# Side-chain edits in a nanobody against ribosomal protein bS20

The nanobody covered a helical surface of small ribosomal subunit protein bS20 from Chloroflexota. On this surface, nonpolar valine, isoleucine and leucine side chains lay among polar and charged ones.

Target sequence: MPAKKTHKQSVKRNERNHSVLSNTRSIVANARKDLASGDRDTAVESVRLAMRVLDRAVQKGILHKKNASRRKSRLAIHLNNM

Starting nanobody: QVQLVESGGGVVQPGRSLRLSCAASGFTGPIQFMGWYRQAPGKQRELVARILILLDIKNYADSVKGRFTISRDNSKNTMYLQMNSLKPEDTAVYYCAASEDVLRFLFPDHWGQGTQVTVSS

Folding the sequences together gives this model.
Amino acid sequence: MPAKKTHKQSVKRNERNHSVLSNTRSIVANARKDLASGDRDTAVESVRLAMRVLDRAVQKGILHKKNASRRKSRLAIHLNNM
Amino acid sequence: QVQLVESGGGVVQPGRSLRLSCAASGFTGPIQFMGWYRQAPGKQRELVARILILLDIKNYADSVKGRFTISRDNSKNTMYLQMNSLKPEDTAVYYCAASEDVLRFLFPDHWGQGTQVTVSS
């Protein structure tokens, strides 16, 4: 039974997924912080990165598409209102 | 303790290729991004290429898209820049940069000493 090897690979994948989600949350939170700061040039760069990170997390199957779309829409609305 | 060491710079004719390497050591946590920056005399340092490691997200300056390729060897903590179709305007000191904090992607906190790339006829 190769269950030990399959379990070890599953644990590694879960740890990477949690790291990706943690980075994604931090990057989105930082973009929201920069939007609140009033510095539009910095906020544009932070929002651009957050958009790419959200899209890549969906592509890798780690984040649900509707969750990413909601977060991207909120970031875009905030940036446009600056 | 943290060290970034560039290699592979040199003098080449236009249209030729170079491959830069950056070896990273001394980091206590996982590196979150690595990148190449360059600075020509009298100009500000500019991003050339960056990779956000966990998601394998690569960014290139418009002036190098299609000519330069960033890549990594995870097992060696080594980053590469393949520079094809070199032009005189690529002449600069090329710097490796990295951070353990993904939020420093605009302002890296660790830098190498640089390697000179000169493209001249």
């Amino acid at each position: 039974m190769p269950a030990k090897k399959t379990h070890k690979q599953s644990v590694k994948r879960n740890e990477r997924n949690h790291s990706v989600l943690s980075n994604t949350r931090s990057i989105v939170a930082n973009a929201r912080k920069d939007l609140a700061s009033g510095d539009r040039d910095t906020a544009v760069e932070s929002v651009r990165l957050a958009m790419r990170v959200l899209d890549r997390a969906v592509q890798k199957g780690i984040l649900h598409k509707k969750n990413a779309s909601r977060r991207k829409s909120r970031l875009a609305i905030h940036l446009n209102n600056m | 303790q943290v060290q970034l060491v560039e290699s592979g710079g040199g003098v080449v004719q236009p249209g030729r290729s170079l491959r830069l390497s950056c070896a990273a050591s001394g980091f206590t946590g996982p590196i979150q991004f690595m990148g190449w920056y360059r600075q020509a005399p009298g100009k500000q340092r500019e991003l050339v290429a960056r990779i956000l490691i966990l998601l394998d997200i690569k960014n290139y300056a418009d002036s190098v898209k299609g000519r330069f390729t960033i890549s990594r060897d995870n097992s060696k903590n080594t980053m590469y820049l393949q520079m094809n179709s070199l032009k005189p305007e690529d002449t600069a000191v090329y710097y490796c940069a990295a951070s353990e904090d993904v939020l420093r992607f605009l302002f890296p906190d660790h830098w190498g000493q640089g390697t000179q790339v000169t493209v001249s006829s």

All structures and binding effects described here were computed, and none was measured. Residues are numbered sequentially along each chain, not by an antibody scheme.

At the start, the nanobody's CDR2 loop lay against target S19, V20, L49, R52, V53, R56 and K60. CDR3 covered target S26, I27, N30 and L49, while Q32 in CDR1 formed a hydrogen bond with target N23. Each mutant was built from and compared with the reference, the best design up to that point. Residues belong to the nanobody unless marked as the target's.

## 1. L103W+L106Y

The first mutant placed two aromatic side chains in CDR3, where L103 had rested on target S26, I27 and N30, and L106 had grazed target E45. The pair was predicted to impair binding severely. No reliable bound arrangement emerged. The added bulk may have crowded the interface, but neither edit could be blamed individually.

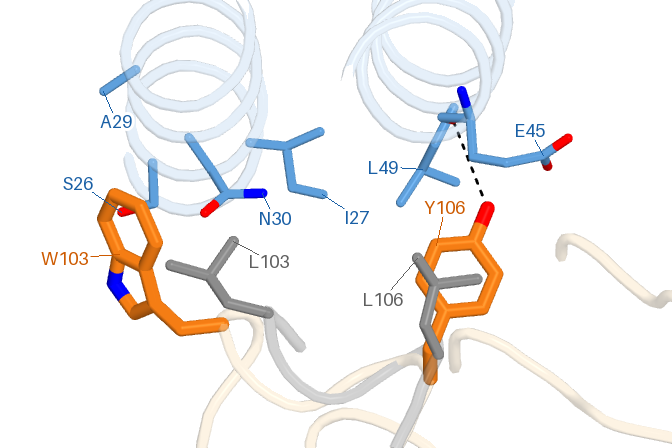
L103W+L106Y near target S26, I27, N30 and E45, with old side chains in gray, new ones in orange and target residues in blue. The close-ups each come from a single predicted structure, whose polar contacts are dashed; only those that persist from model to model count as bonds in the text.

## 2. L55F

In CDR2, L55 had touched target V20, V53, R56 and K60, with a backbone hydrogen bond to target R56. Phenylalanine was predicted to improve binding, and this mutant became the reference. F55 kept the hydrogen bond and most of the packing, exchanging target K60 for target N23. Its broad, flat ring probably filled the space around the two target valines more completely.

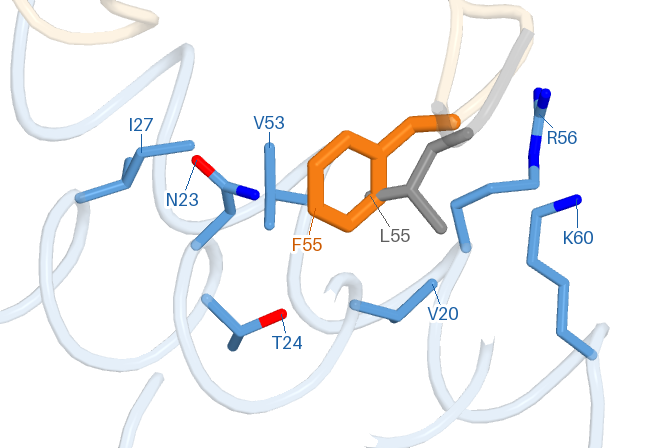
L55F among target V20, N23, V53, R56 and K60.

## 3. F55N

A small polar amide replaced the ring that had lain against target V20, N23, V53 and R56. The modelled interaction became much weaker. The nanobody could not be placed with confidence, plausibly because asparagine offered too little nonpolar surface to cover the valines.

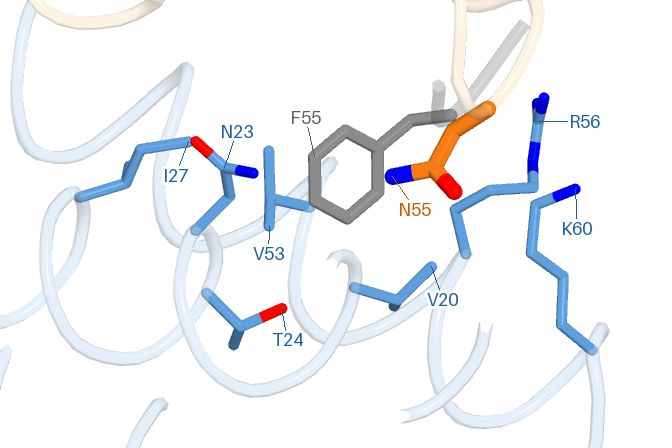
F55N overlaid on the reference pose, near target V20, N23, V53 and R56.

## 4. F55I

Isoleucine, another hydrophobic residue, took the place of F55 at target V20, N23, V53 and R56. This edit was predicted to be highly damaging, and it left no dependable contacts to inspect. Because its isomer leucine had supported a defined interface, shape seemed to matter alongside hydrophobicity. Isoleucine branches at the β-carbon, next to the backbone, whereas leucine and phenylalanine carry their bulk farther out.

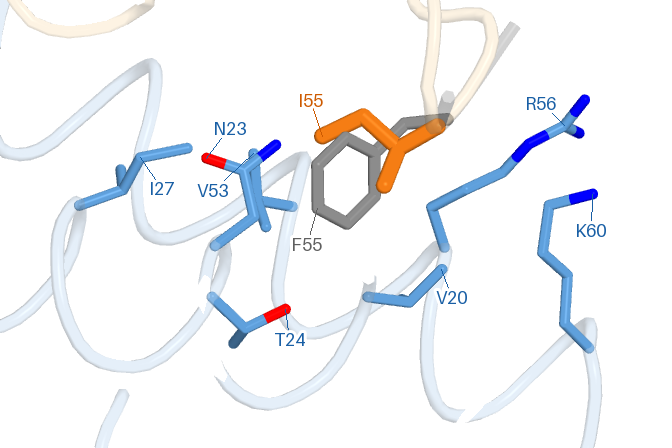
F55I with target V20, N23, V53 and R56.

## 5. I57L

I57 in CDR2, which had contacted target R52, V53 and R56, was changed to leucine. The exchange was predicted to be tolerated, with no clear gain, so the reference kept isoleucine. L57 touched only target R52, suggesting that the other two contacts contributed little at this position.

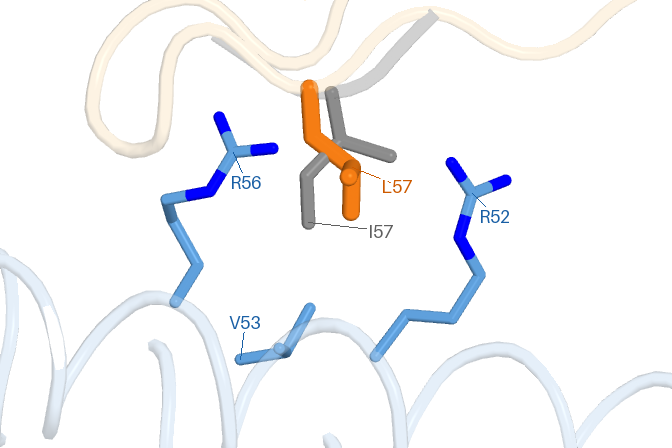
I57L beside target R52, V53 and R56.

## 6. L54N+F55V

Two neighbours changed together: L54 had covered target S19, V20 and N23, and F55 had met target V20, N23, V53 and R56. The combination was predicted to weaken binding greatly. Its bound geometry was uncertain. Both edits removed nonpolar surface near target V20, a possible cause, although this mutant could not separate their effects.

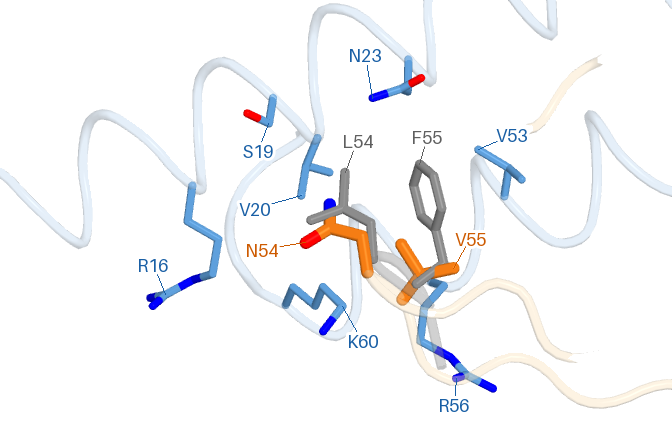
L54N+F55V overlaid on the reference pose, near target S19, V20, N23 and V53.

## 7. F55V

Valine alone now replaced F55 and its contacts with target V20, N23, V53 and R56, while L54 stayed. Predicted binding again fell sharply, and no trustworthy complex was obtained. Being short and β-branched, valine probably could not fill the space occupied by the ring. Since this edit sufficed for a large loss, the effect of L54N remained unknown.

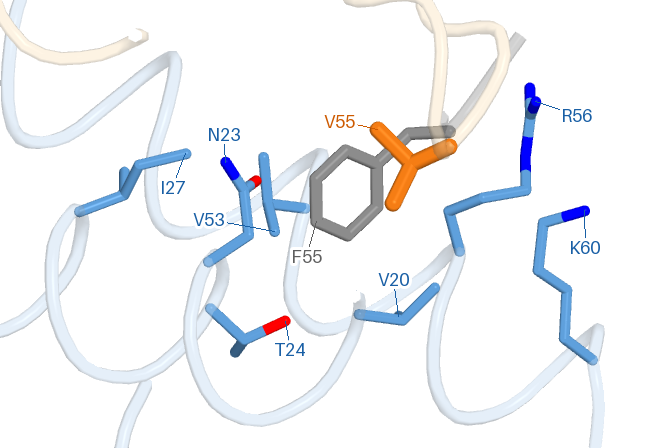
F55V facing target V20, N23, V53 and R56.

## 8. L103I

This edit moved one methyl branch of L103, the CDR3 residue lying on target S26, I27 and N30. It was predicted to be very damaging. The model gave no secure placement, so contacts could not explain the loss. Branching next to the backbone may have disturbed the loop's fit against the helix.

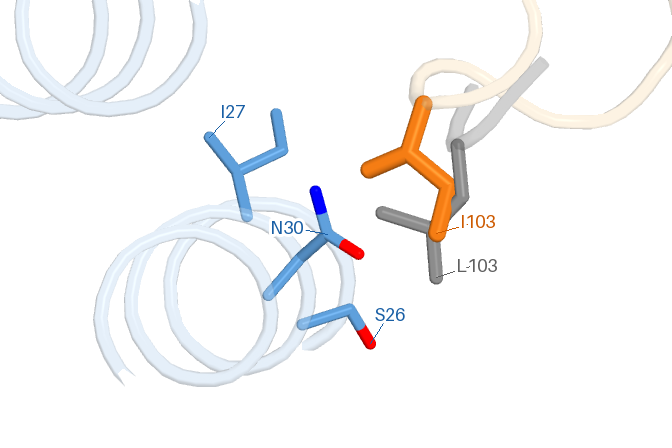
L103I overlaid on the reference pose, beside target S26, I27 and N30.

## 9. V102I

V102, in contact with target N23 and I27, was lengthened by one carbon. The modelled interaction stayed about as strong, and valine was retained. I102 touched the same two residues, so the site apparently had room for the extra carbon but gained little from it.

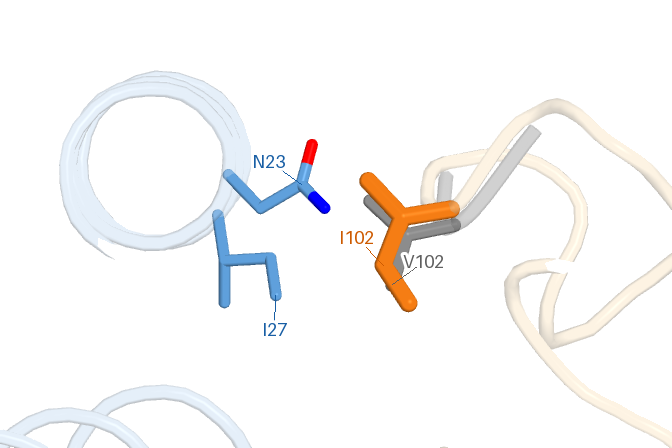
V102I next to target N23 and I27.

## 10. L52V+F55K

Valine shortened L52, which had touched target L49, while lysine replaced the ring at target V20, N23, V53 and R56. Together the edits were predicted to impair binding heavily, and the nanobody's position was unresolved. A positive charge near target R56 and K60 may have been unfavourable, as may the loss of the ring, but L52V could also have contributed.

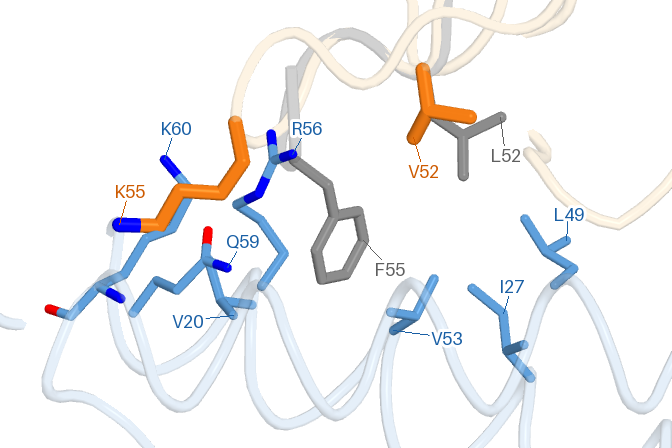
L52V+F55K overlaid on the reference pose, near target V20, L49, V53, R56 and K60.

## 11. L106R

Arginine was introduced at CDR3 position 106, where leucine had made no consistent contact in the reference. The edit was predicted to strengthen binding and was carried forward with F55. R106 formed salt bridges with target D34 and E45 and packed against the latter. It also made hydrogen bonds to target S46 and the backbone of target T42. Its long side chain and positive guanidinium group evidently suited an acidic patch that leucine had left largely unused.

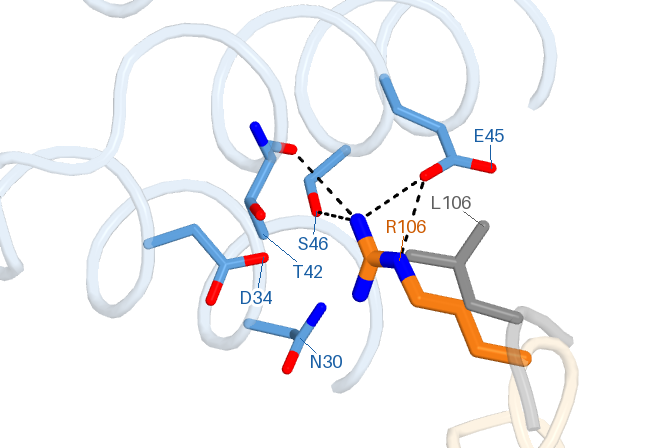
L106R with target D34, T42, E45 and S46.

## 12. F33W+P108F

Larger aromatic residues replaced F33 in CDR1 and P108 in CDR3, neither of which had steadily touched the target. The pair was predicted to be advantageous, and both edits entered the reference. W33 reached target L49, while F108 made no lasting contact. Elsewhere, nanobody R50 gained a salt bridge with target E45, and nanobody L52 lost its packing against target L49. These changes suggested a role for the larger indole ring, but neither edit was tested alone.

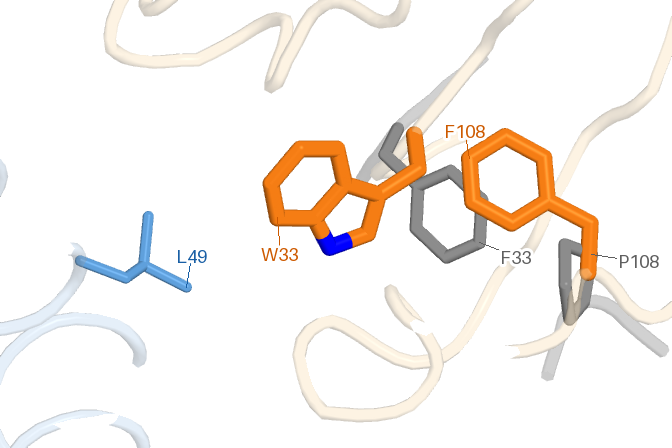
F33W+P108F shown with target L49.

## 13. K58I+R104S

This mutant removed two positive charges. K58 had made a backbone hydrogen bond to target R52, and R104 had lacked a regular partner on the target. Predicted binding was essentially unchanged, and the edits were not kept. I58 preserved the hydrogen bond, which did not require a lysine side chain, and S104 remained unengaged.

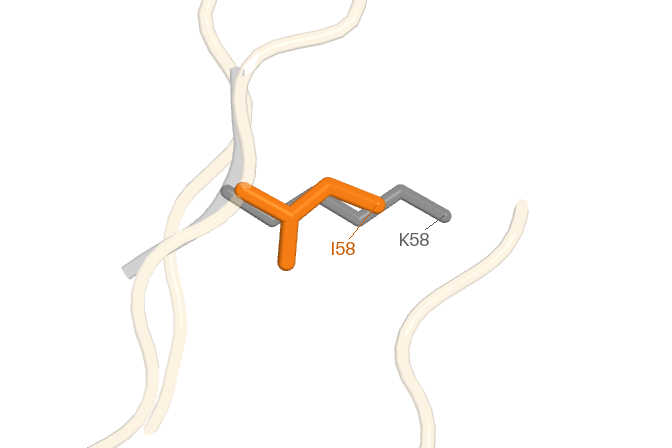
K58I, with no target residue close enough to be drawn.

## 14. R106Q

Neutral glutamine replaced the arginine that had engaged target D34, T42, E45 and S46. The modelled interaction got weaker. Q106 still packed against target E45 and formed a hydrogen bond with it, but both salt bridges and the other hydrogen bonds disappeared. Polarity alone therefore seemed unable to substitute for arginine's charge and reach.

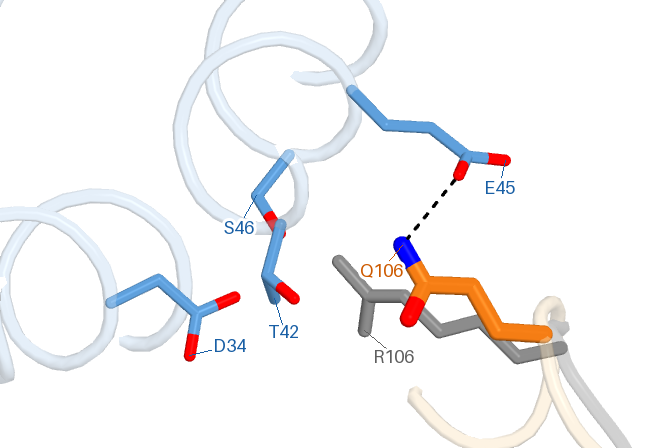
R106Q near target D34, T42, E45 and S46.

## 15. L52D

L52, by now only in glancing contact with target I27, L49 and V53, was changed to aspartate. This was predicted to weaken binding drastically, and no well-defined complex resulted. A carboxylate among those nonpolar residues would probably lose water without gaining a compensating partner. Even a residue with little direct contact can thus be constrained by its surroundings.

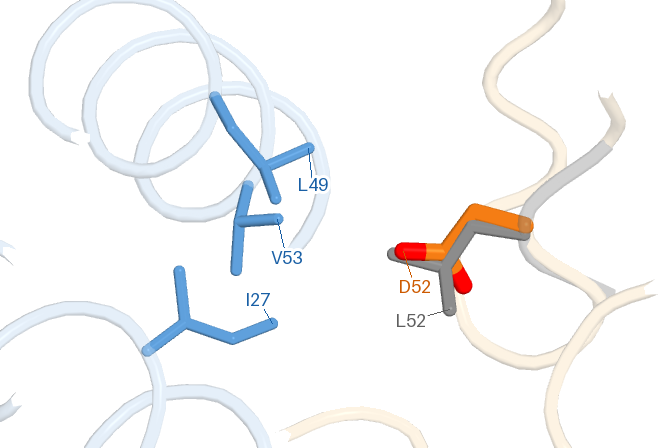
L52D overlaid on the reference pose, among target I27, L49 and V53.

## 16. D101N+L103R

Both edits fell in CDR3, where D101 had no persistent target contact and L103 lay on target S26, I27 and N30. They were predicted to be tolerated, leaving the reference as it was. N101 stayed unengaged, while R103 packed against target N30 and made a hydrogen bond to target S26. That bond may have offset the lost packing. Flexible and unbranched near the backbone, arginine may also have fitted where isoleucine had not, although the two were tested in different backgrounds.

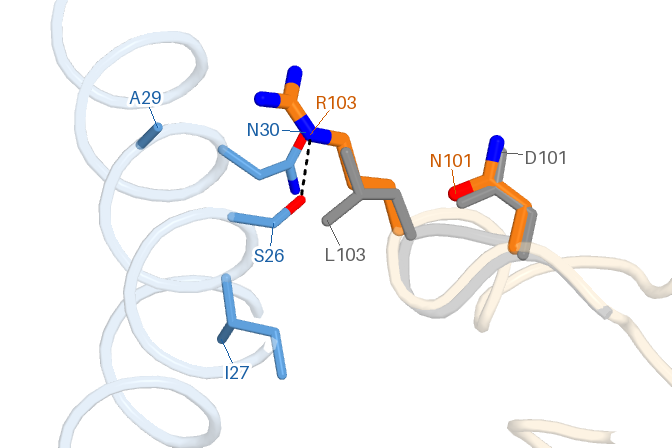
D101N+L103R with target S26, I27, A29 and N30.

## 17. R104S+F107N

Small polar residues replaced R104 and F107, two CDR3 side chains without stable target contacts. The modelled interaction hardly changed, and neither edit was adopted. S104 and N107 also found no steady partners, consistent with both positions contributing little to the interface.

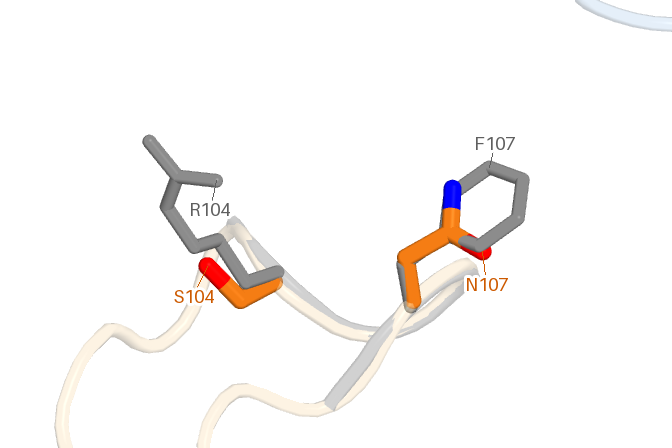
R104S+F107N, with no target residue near enough to appear.

## 18. L52W+F105Y

Tryptophan replaced L52, which had brushed target I27, L49 and V53, and tyrosine added a hydroxyl to F105, which had rested on target E45 and L49. The combination was predicted to impair binding.

W52 packed against target N23, I27 and V53, whereas Y105 retained only target L49. Nanobody F55 gained target A57, K60 and I62 but lost target N23. The hydrogen bond from Q32 to target N23 also vanished, as did the contact of L54 with target S19. The added bulk may have shifted the interface, creating contacts at the expense of more useful ones, though each edit's share was unknown.

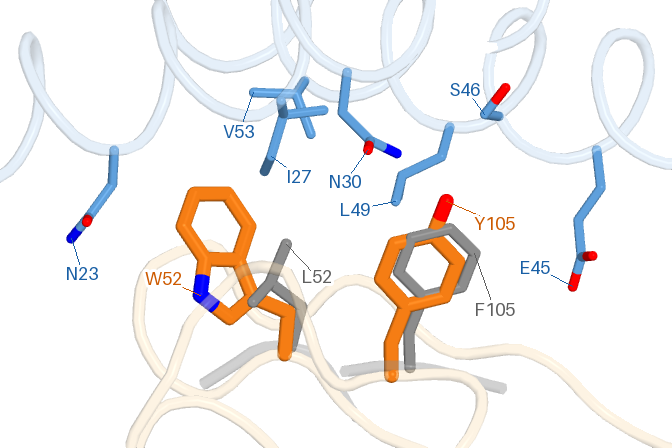
L52W+F105Y among target N23, I27, E45, L49 and V53.

## 19. F55D

Aspartate put a negative charge where F55 had packed against target V20, N23, V53 and R56. The edit was predicted to weaken binding. D55 lost that packing, but kept the backbone hydrogen bond to target R56 and formed a hydrogen bond with target N23. Nanobody L54 also reached target R16, and nanobody D56 gained a salt bridge with target R56. These gains apparently did not repay the loss of the ring. The penalty was milder than for asparagine, isoleucine or valine, perhaps because of the basic surroundings or the extra contacts in this later reference.

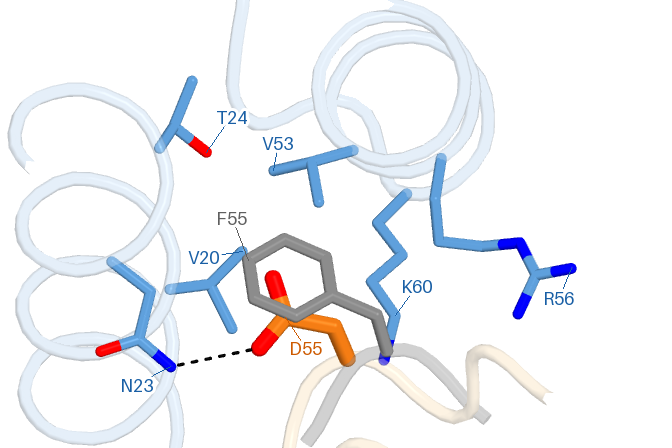
F55D beside target V20, N23, V53, R56 and K60.

## The final design and what the target favors

The best design was mutant 12, carrying F33W+L55F+L106R+P108F relative to the start. It was predicted to bind far better than the starting nanobody, and its interface was modelled with confidence.

Final nanobody: QVQLVESGGGVVQPGRSLRLSCAASGFTGPIQWMGWYRQAPGKQRELVARILILFDIKNYADSVKGRFTISRDNSKNTMYLQMNSLKPEDTAVYYCAASEDVLRFRFFDHWGQGTQVTVSS

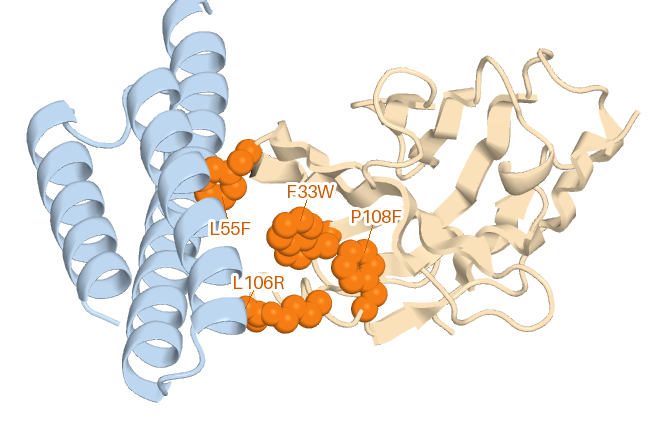
The whole final complex, with the target in pale blue, the nanobody in pale orange and the side chains that differ from the start as orange spheres.

The predictions favored two anchors, each supported by single edits: phenylalanine at nanobody position 55, over target V20 and V53, and arginine at position 106, reaching target D34 and E45. In the preferred model, W33 and F105 covered target L49, R50 paired with target E45, and L54 lay on target S19 and V20. Hydrogen bonds tied Q32 to target N23 and the CDR2 backbone to target R52 and R56.

Position 103 suited leucine and, in one double mutant, arginine. Positions 57 and 102 accepted conservative hydrophobic exchanges, while the paired edits involving positions 58, 101, 104 and 107 made little predicted difference. The predictions argued against small polar or β-branched residues at 55, isoleucine at 103, a negative charge at 52 and loss of the positive charge at 106. They also disfavored adding aromatic bulk jointly at 52 and 105, or at 103 and 106.